The target was a helix-hairpin-helix DNA-binding motif class 1 domain-containing protein from unclassified Acidobacteriota, possibly a single domain of it.

Target sequence: MVNINSASVAELDALPGIGAKTAALIVEYRQKNGPFKKVEELMNVRGIGEKNFLKLKPQLSIGAAKADQAQQPQR

Starting antibody Fv, numbered sequentially along each chain: VH: EVQLVESGGGLVQPGRSLRLSCAASGFTFSEYYMHWARQVPGKGLEWVSGITGLVGLTEYADSVKGRFAMSRDNAKNSLYLEMNSLRTEDTALYYCAKDIDDDDDTNDRYMDVWGQGTTVTVSS VL: DIQMTQSPSSLSASVGDRVTITCRASQSIYDQLSWYQQKPGKAPKLLINSASTLQSGVPPWFSGSGSGTDFTLTISSLQPEDFATYYCQQNFIFSLTFGQGTKVEIK

Co-folded model of the target and the binder:
Amino acid sequence: MVNINSASVAELDALPGIGAKTAALIVEYRQKNGPFKKVEELMNVRGIGEKNFLKLKPQLSIGAAKADQAQQPQR
Amino acid sequence: EVQLVESGGGLVQPGRSLRLSCAASGFTFSEYYMHWARQVPGKGLEWVSGITGLVGLTEYADSVKGRFAMSRDNAKNSLYLEMNSLRTEDTALYYCAKDIDDDDDTNDRYMDVWGQGTTVTVSS
Amino acid sequence: DIQMTQSPSSLSASVGDRVTITCRASQSIYDQLSWYQQKPGKAPKLLINSASTLQSGVPPWFSGSGSGTDFTLTISSLQPEDFATYYCQQNFIFSLTFGQGTKVEIK
């Protein structure tokens, strides 16, 4: 299970169909928009369409929301 | 031929609700993302909301978030916009639009087919 | 949100003129920009996607260029049917935004 709210670019890049550019966009998205509230919100990130998301979904988690919020980046 | 036909527009008082519908034909509706956009008379285009084809993930413009709810019924080839707590600034021509992207690898987000729109007027 | 700023807001031009419309994004959107044409009383028409890719049936005197934050729509020789309002739209993130529009009017 890959936690999309805490995974590094390298961990995200290791996901099927996710390259380094898309992995960086995931991290950028959560830094600017706050943590993902559900895994489906990955489809707001450029390079992650609905069919690819459905293949990834079994491997994804958002983790414990309280723990993820404690790791929120500063401004 | 792809066709999108909006309906449900009309005159409503501020604070009231209205439900727009869009009937789609000529394509496999469930495979495509869909959008609502609007145009205030004398102003430009504004994207309102979008919804993915199968999962039904929605996003909204900040101006309508919390007040509007977009949905789809893939069995009926229909798209809906429930507009609550309407304000005078919501007065616009509302368009239904089809996203070109049925390819989940690129996640393209541009509207290749638009309906003719339905007018919503919010006035006392 | 990504803000899209078009320039100019309006312009007057003659048939045959070269017309240039610019669009600036508040952050990099790579090449993820579309251009639309809208005539009065009509729905918008998609002209260009991915900054520079003309849609089928779009006349060859339209072109788009740019990447990152700065984009240009060029009409190399304005025709009578090209008097319209033009919009850019970023399609990089799913909270789409349009520029405010550029009205191209006959001089």

Nothing was measured in a lab: every structure and every effect was a computed prediction.

## Design 1: light 92

Light p.Phe92Ser replaced a ring that rested on target Leu25 and Arg46. Predicted binding was about the same as for the parent (the best design so far, here the starting antibody), which was kept. Serine only grazed Arg46, and light Gln32 lost its hydrogen bond there. Heavy Asn107 now lay against that arginine, perhaps compensating.

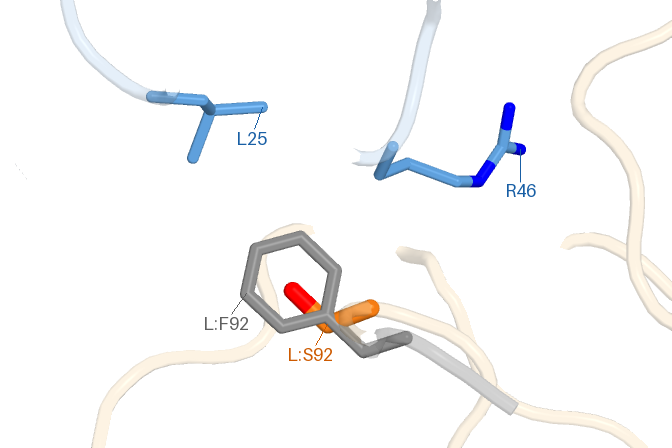
Light p.Phe92Ser beside target Leu25 and Arg46, with the old side chain gray, the new one orange and target residues blue. Throughout, dashed lines are the polar contacts of just the one model drawn; the description keeps to bonds found in a majority of the models.

## Design 2: heavy 55 and 105

In heavy p.Val55Trp + p.Asp105Thr, the valine had nestled among target Glu40, Met43, Glu50, Phe53 and Leu54, its backbone hydrogen-bonded to Glu50. The aspartate had brushed target Gly47 and Asn52. The design was predicted to bind more weakly and was dropped. No reliable binding geometry emerged. Tryptophan may have been too large for valine's niche, though neither substitution was tested alone.

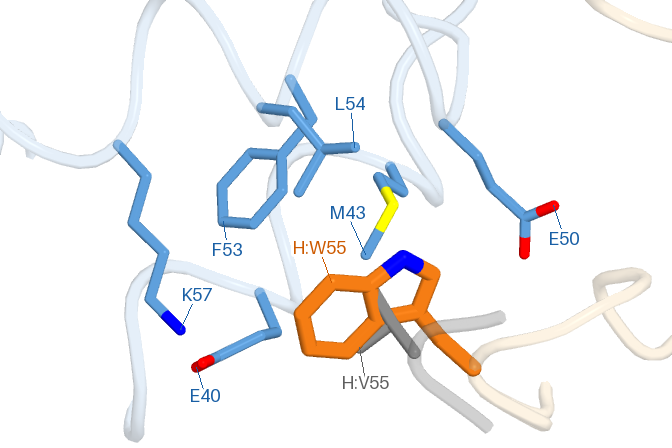
Heavy p.Val55Trp with target Glu40, Met43, Glu50, Phe53 and Leu54.

## Design 3: heavy 33 and 105

Heavy p.Tyr33Val + p.Asp105Asn removed a tyrosine that leaned on target Glu50 and hydrogen-bonded to its backbone, along with the aspartate near Gly47 and Asn52. The pair was predicted to be tolerated, without displacing the parent. Val33 made no lasting contact, Asn105 skimmed target Gly49, and light Tyr30 settled on target Leu25. The tyrosine at heavy 33 seemed dispensable, perhaps because other residues also held Glu50.

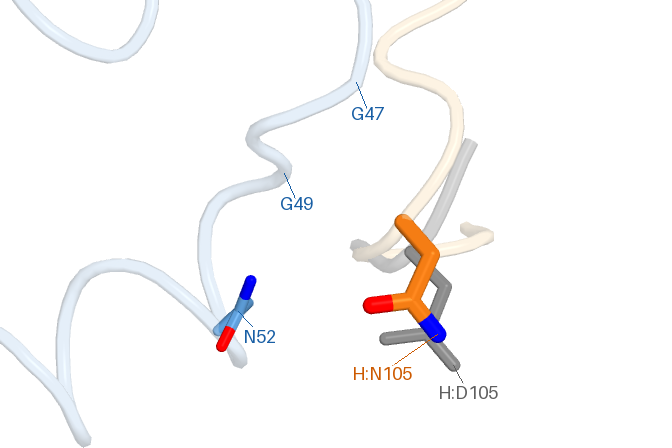
Heavy p.Asp105Asn near target Gly47, Gly49 and Asn52.

## Design 4: heavy 33 and 110

Heavy p.Tyr33Ser + p.Tyr110Ala exchanged the same Glu50-contacting tyrosine and another that had no persistent target contact. The prediction was essentially unchanged, and the parent stayed. Neither small replacement engaged the target, while heavy Asn107 gained a hydrogen bond to the backbone of target Gly47. Neither ring appeared essential.

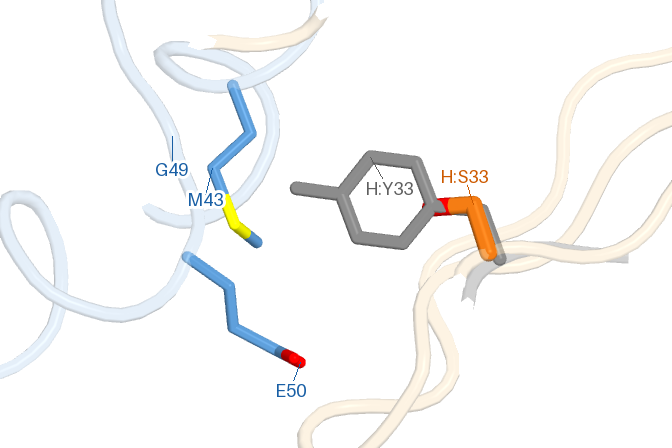
Heavy p.Tyr33Ser near target Met43, Gly49 and Glu50.

## Design 5: heavy 53

Heavy p.Gly53Asp altered a CDR-H2 glycine whose backbone hydrogen-bonded to target Glu50. The substitution was expected to hurt and was discarded. The complex could not be modelled with confidence. A carboxylate placed beside a glutamate probably repelled it, and adding any side chain might have strained this loop.

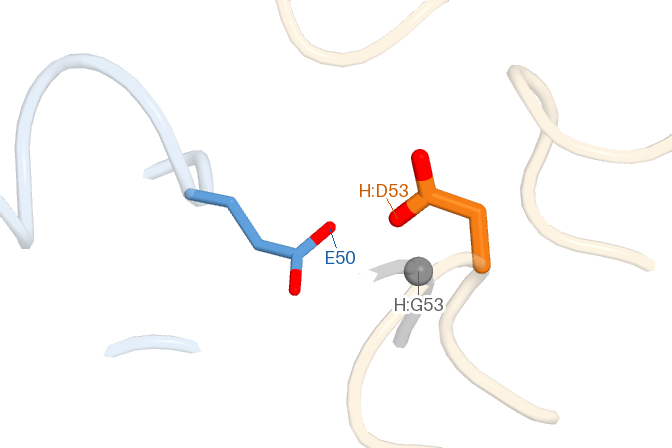
Heavy p.Gly53Asp beside target Glu50.

## Design 6: heavy 52 and light 30

Heavy p.Thr52His + light p.Tyr30Trp changed a threonine that touched target Met43 and hydrogen-bonded to Glu50, and a tyrosine at the fringe of target Lys21 and Leu25. This design came out behind in the prediction and was set aside. Its placement on the target was uncertain. Histidine may have crowded the Glu50 site, but the enlarged light-chain ring could also have been responsible.

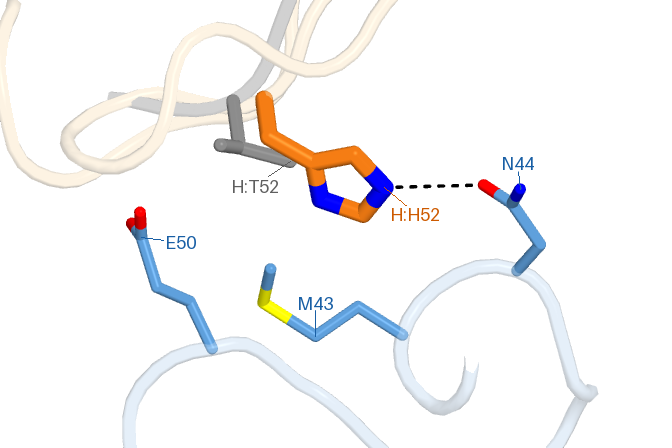
Heavy p.Thr52His with target Met43, Asn44 and Glu50.

## Design 7: heavy 57

Heavy p.Leu57Phe replaced a CDR-H2 leucine lying across target Glu40, Glu41 and Met43. The design was predicted to bind more tightly and became the parent. Phenylalanine kept those neighbours and also reached target Lys38 and Asn44. Its broad, flat ring probably covered this helical surface better, since even charged residues offer nonpolar carbons to pack against. That apparently outweighed heavy Val55 leaving Glu40 and light Gln27 losing its hydrogen bond to target Lys32.

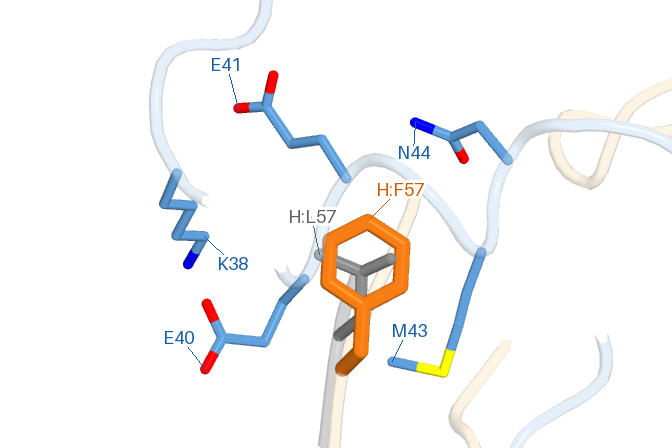
Heavy p.Leu57Phe with target Lys38, Glu40, Glu41, Met43 and Asn44.

## Design 8: light 30 and 91

In light p.Tyr30Phe + p.Asn91His, the tyrosine had rested on target Leu25, while the asparagine had no stable contact. Predicted binding was weaker, so the Phe57 parent remained. Phe30 lay against target Lys21 and Leu25, and His91 did not engage. The contacts did not explain the decline.

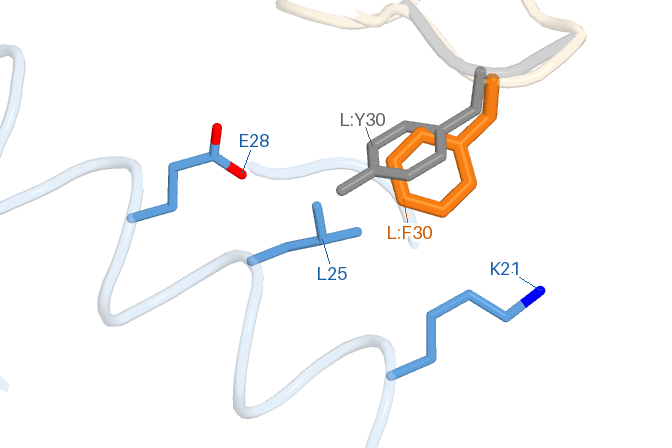
Light p.Tyr30Phe near target Lys21, Leu25 and Glu28.

## Design 9: light 94

Light p.Phe94Ser removed a CDR-L3 ring that sat against target Asn44. The change was predicted to be damaging and was not kept. Serine hardly reached Asn44, heavy Tyr33 let go of target Glu50, and heavy Val55 left Met43. The ring probably helped seat both chains on the target.

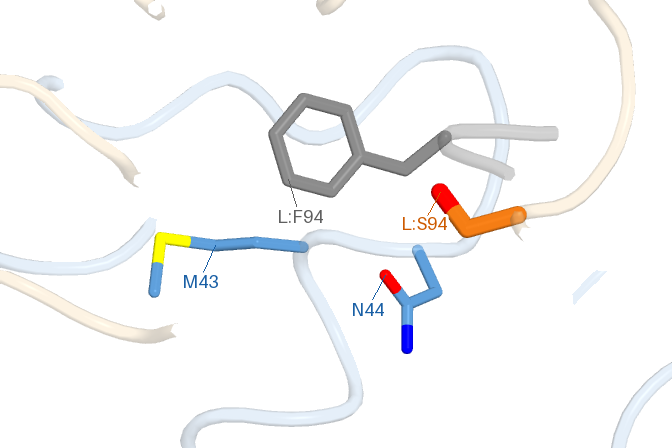
Light p.Phe94Ser near target Met43 and Asn44.

## Design 10: heavy 59 and 103

Heavy p.Glu59Gln + p.Asp103Tyr replaced two acids: the glutamate had touched and hydrogen-bonded to target Asn44, and the aspartate had formed a salt bridge with Lys51. The pair came out ahead in the prediction, and both joined Phe57 in the parent. Gln59 kept the hydrogen bond, Tyr103 made no consistent contact, and light Phe94 gained a backbone-to-backbone bond with Asn44. A neutral amide may have suited a site near target Glu40 and Glu41, but the credit could not be divided.

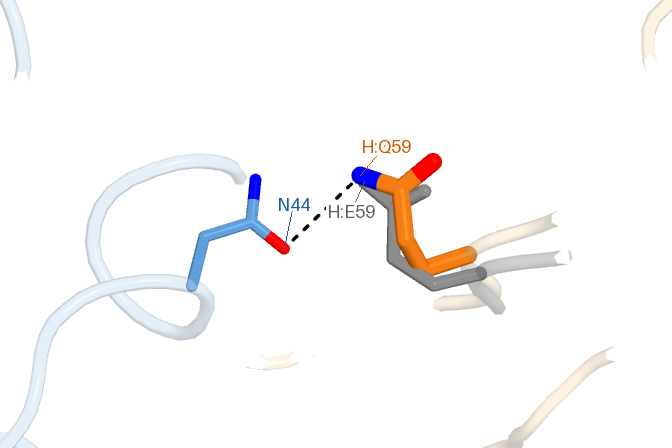
Heavy p.Glu59Gln beside target Asn44.

## Design 11: heavy 55 and 107, light 27

This design combined heavy p.Val55His + p.Asn107Phe + light p.Gln27Trp. Val55 had contacted target Met43, Glu50 and Leu54. Asn107 had hydrogen-bonded to the backbone of target Met43 and Val45 and lain against Arg46 and Ile48, while Gln27 had brushed target Lys32. Predicted binding was far weaker, and all three were dropped.

His55 kept the backbone bond to Glu50 but packed only against Leu54, and Phe107 merely grazed Arg46. Trp27 met target Lys32 and Asn33, while heavy Phe57 shifted from Glu41 and Asn44 toward Phe53. Rings at heavy 55 and 107 may have been too bulky for their closely fitted sites.

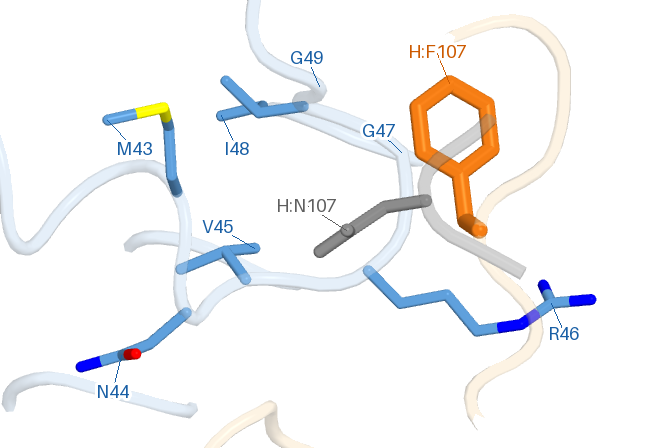
Heavy p.Asn107Phe along target residues Met43 to Gly49.

## Design 12: heavy 105, 107 and 108

Heavy p.Asp105Gln + p.Asn107Ser + p.Asp108Leu reworked CDR-H3. In this parent, Asp105 lay against target Gly49, Lys51 and Asn52 and hydrogen-bonded to Asn52. Asn107 held the backbone of Met43 and Val45, and Asp108 formed a salt bridge with Arg46. The combination was expected to hurt, and the parent stood. Gln105 only skimmed Gly49, Ser107 just rested on Arg46, and Leu108 lost contact. Removing two acids facing a basic stretch of the target was a plausible cause.

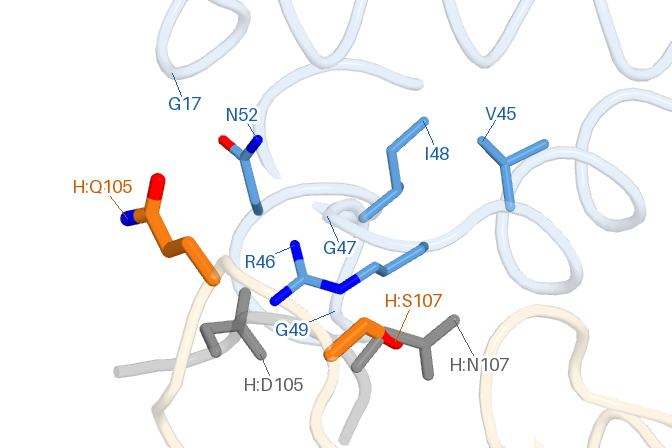
Heavy p.Asn107Ser + p.Asp105Gln near target Val45 to Gly49 and Asn52.

## Design 13: heavy 54 and light 30

In heavy p.Leu54Ile + light p.Tyr30Asn, the leucine had touched target Glu50 and bonded to it through its backbone. The tyrosine had covered target Leu25 and hydrogen-bonded to Glu28. The design was predicted to bind more weakly and was abandoned. Ile54 retained the backbone bond and packed against target Leu54, but Asn30 lost contact. Light Phe92 left Leu25, light Ile93 left Tyr29, and light Phe94 lost its bond to Asn44, suggesting that the shorter residue at 30 had loosened the light chain's hold.

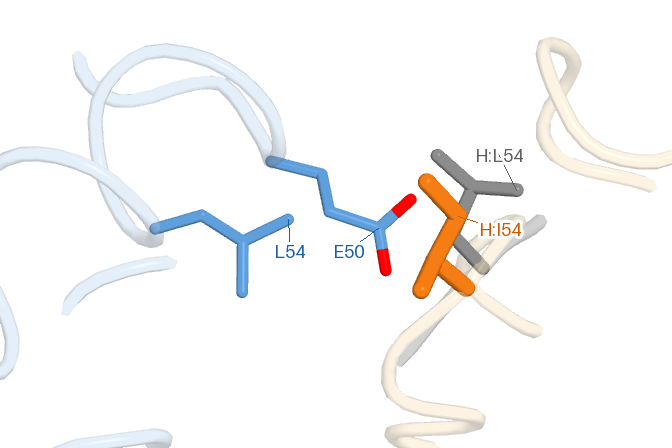
Heavy p.Leu54Ile with target Glu50 and Leu54.

## Design 14: heavy 33 and 57, light 28

Heavy p.Tyr33Phe + p.Phe57Tyr + light p.Ser28Pro changed the tyrosine bonded to target Glu50, the ring spanning Lys38 to Asn44, and a serine without lasting contact. The trio fell far behind in the prediction and was discarded. Phe33 still touched Glu50 without the hydrogen bond, Tyr57 kept its neighbours and added a bond to Asn44, and Pro28 stayed clear. Light Phe92 left Arg46, and light Phe94 lost its Asn44 bond. Since losing Tyr33 had been tolerated earlier, the new hydroxyl or a proline-distorted CDR-L1 seemed likelier causes.

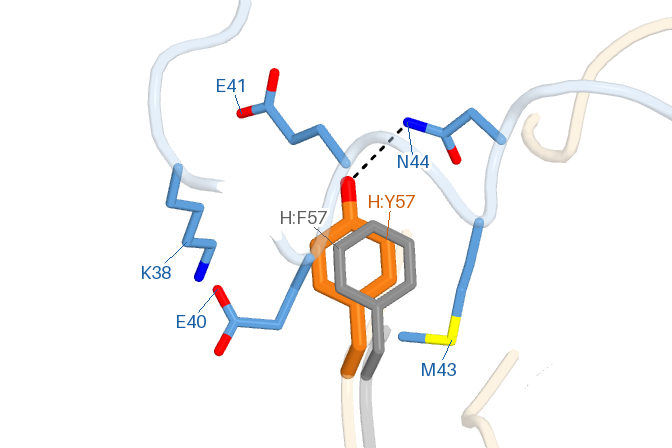
Heavy p.Phe57Tyr with target Lys38, Glu40, Glu41, Met43 and Asn44.

## Design 15: heavy 105, light 93 and 94

Heavy p.Asp105Ser + light p.Ile93Val + p.Phe94Tyr altered residues that contacted, respectively, target Gly49, Lys51 and Asn52; Tyr29; and Asn44. The set was predicted to be highly damaging, and the parent was retained. Ser105 and Val93 both lost contact. Tyr94 touched Asn44 without the backbone bond, and heavy Phe57 slipped off that residue. These similar-looking replacements probably weakened several anchors at once.

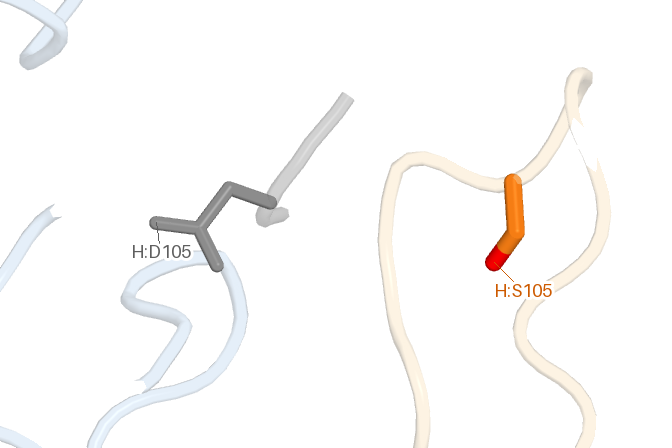
Heavy p.Asp105Ser, with the old binder laid onto the new pose and no target residue close enough to draw.

## Design 16: heavy 54, 107 and 109

Heavy p.Leu54Ile + p.Asn107Gly + p.Arg109Leu replaced the leucine at target Glu50, the asparagine bonded to the backbone of Met43 and Val45, and an arginine with no stable contact in this parent. Predicted binding was stronger, and all three were carried forward.

Ile54 kept the backbone bond to Glu50, Gly107 lightly touched target Arg46, Ile48 and Gly49, and Leu109 did not engage. Heavy Thr106 now lay against target Gly47 and bonded backbone-to-backbone with Ile48. Glycine's flexibility may have let CDR-H3 fit this loop more closely, although no substitution was isolated.

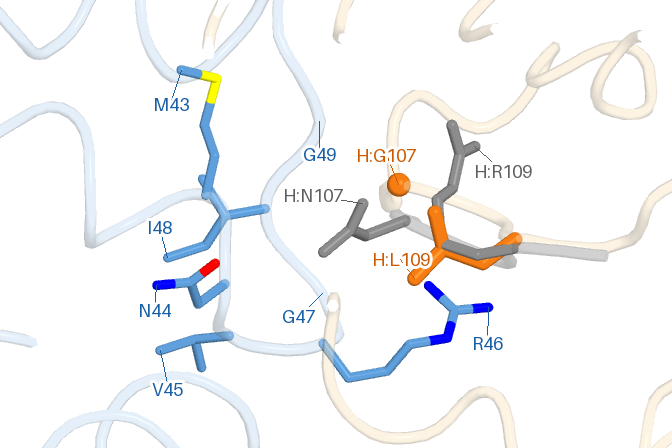
Heavy p.Asn107Gly + p.Arg109Leu along target residues Met43 to Gly49.

## Design 17: light 30

Light p.Tyr30His exchanged the ring that covered target Leu25 and hydrogen-bonded to Glu28. It was expected to hurt and was not adopted. Histidine preserved both interactions, yet heavy Asp105 lost its hold on target Gly49 and Lys51. The smaller ring may have shifted the whole antibody, though the local contacts did not show why.

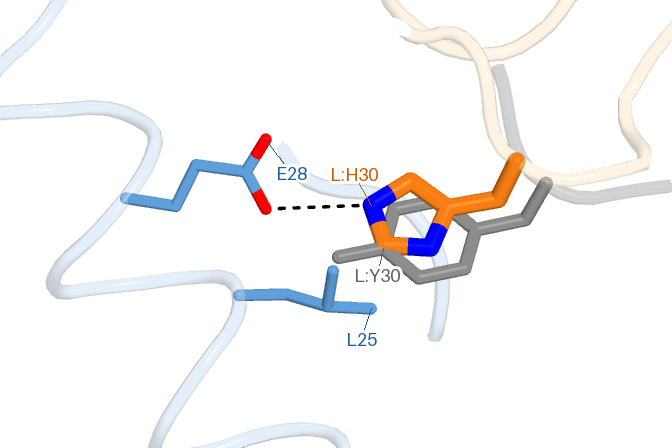
Light p.Tyr30His with target Leu25 and Glu28.

## The best design and what the predictions favored

Design 16 was the best overall, carrying heavy p.Leu54Ile + p.Leu57Phe + p.Glu59Gln + p.Asp103Tyr + p.Asn107Gly + p.Arg109Leu and the original light chain. It was predicted to bind far more tightly than the start, with moderate confidence in the modelled interface.

Final sequence: VH: EVQLVESGGGLVQPGRSLRLSCAASGFTFSEYYMHWARQVPGKGLEWVSGITGIVGFTQYADSVKGRFAMSRDNAKNSLYLEMNSLRTEDTALYYCAKDIDDYDDTGDLYMDVWGQGTTVTVSS VL: DIQMTQSPSSLSASVGDRVTITCRASQSIYDQLSWYQQKPGKAPKLLINSASTLQSGVPPWFSGSGSGTDFTLTISSLQPEDFATYYCQQNFIFSLTFGQGTKVEIK

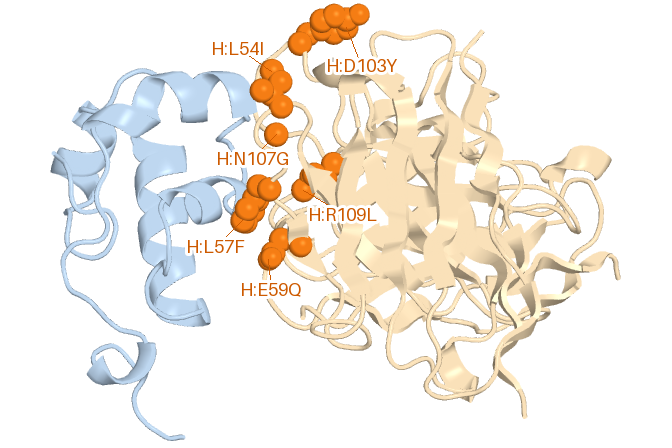
The final complex, with the target pale blue, the binder pale orange and side chains that differ from the start as orange spheres.

The predictions favored a compact CDR-H2 around target Glu50, with heavy Thr52, Gly53 and Val55 and the backbone of position 54 supplying hydrogen bonds. Beside it, they favored phenylalanine at heavy 57, the only gain traced to a single substitution. Neutral glutamine at heavy 59 faced target Asn44.

Along target Arg46 to Asn52, the preferred CDR-H3 paired backbone bonds from heavy Thr106 with a flexible Gly107 and acids at 105 and 108, though that evidence came from combined changes. On the light chain, the predictions favored Tyr30 against target Leu25 and Glu28, and Phe94 against Asn44. The rings at heavy 33 and light 92 appeared dispensable in the starting antibody.

The changes to avoid were an acid at heavy 53, shrinking light Phe94, replacing light Tyr30 and, less certainly, bulky rings at heavy 52, 55 or 107.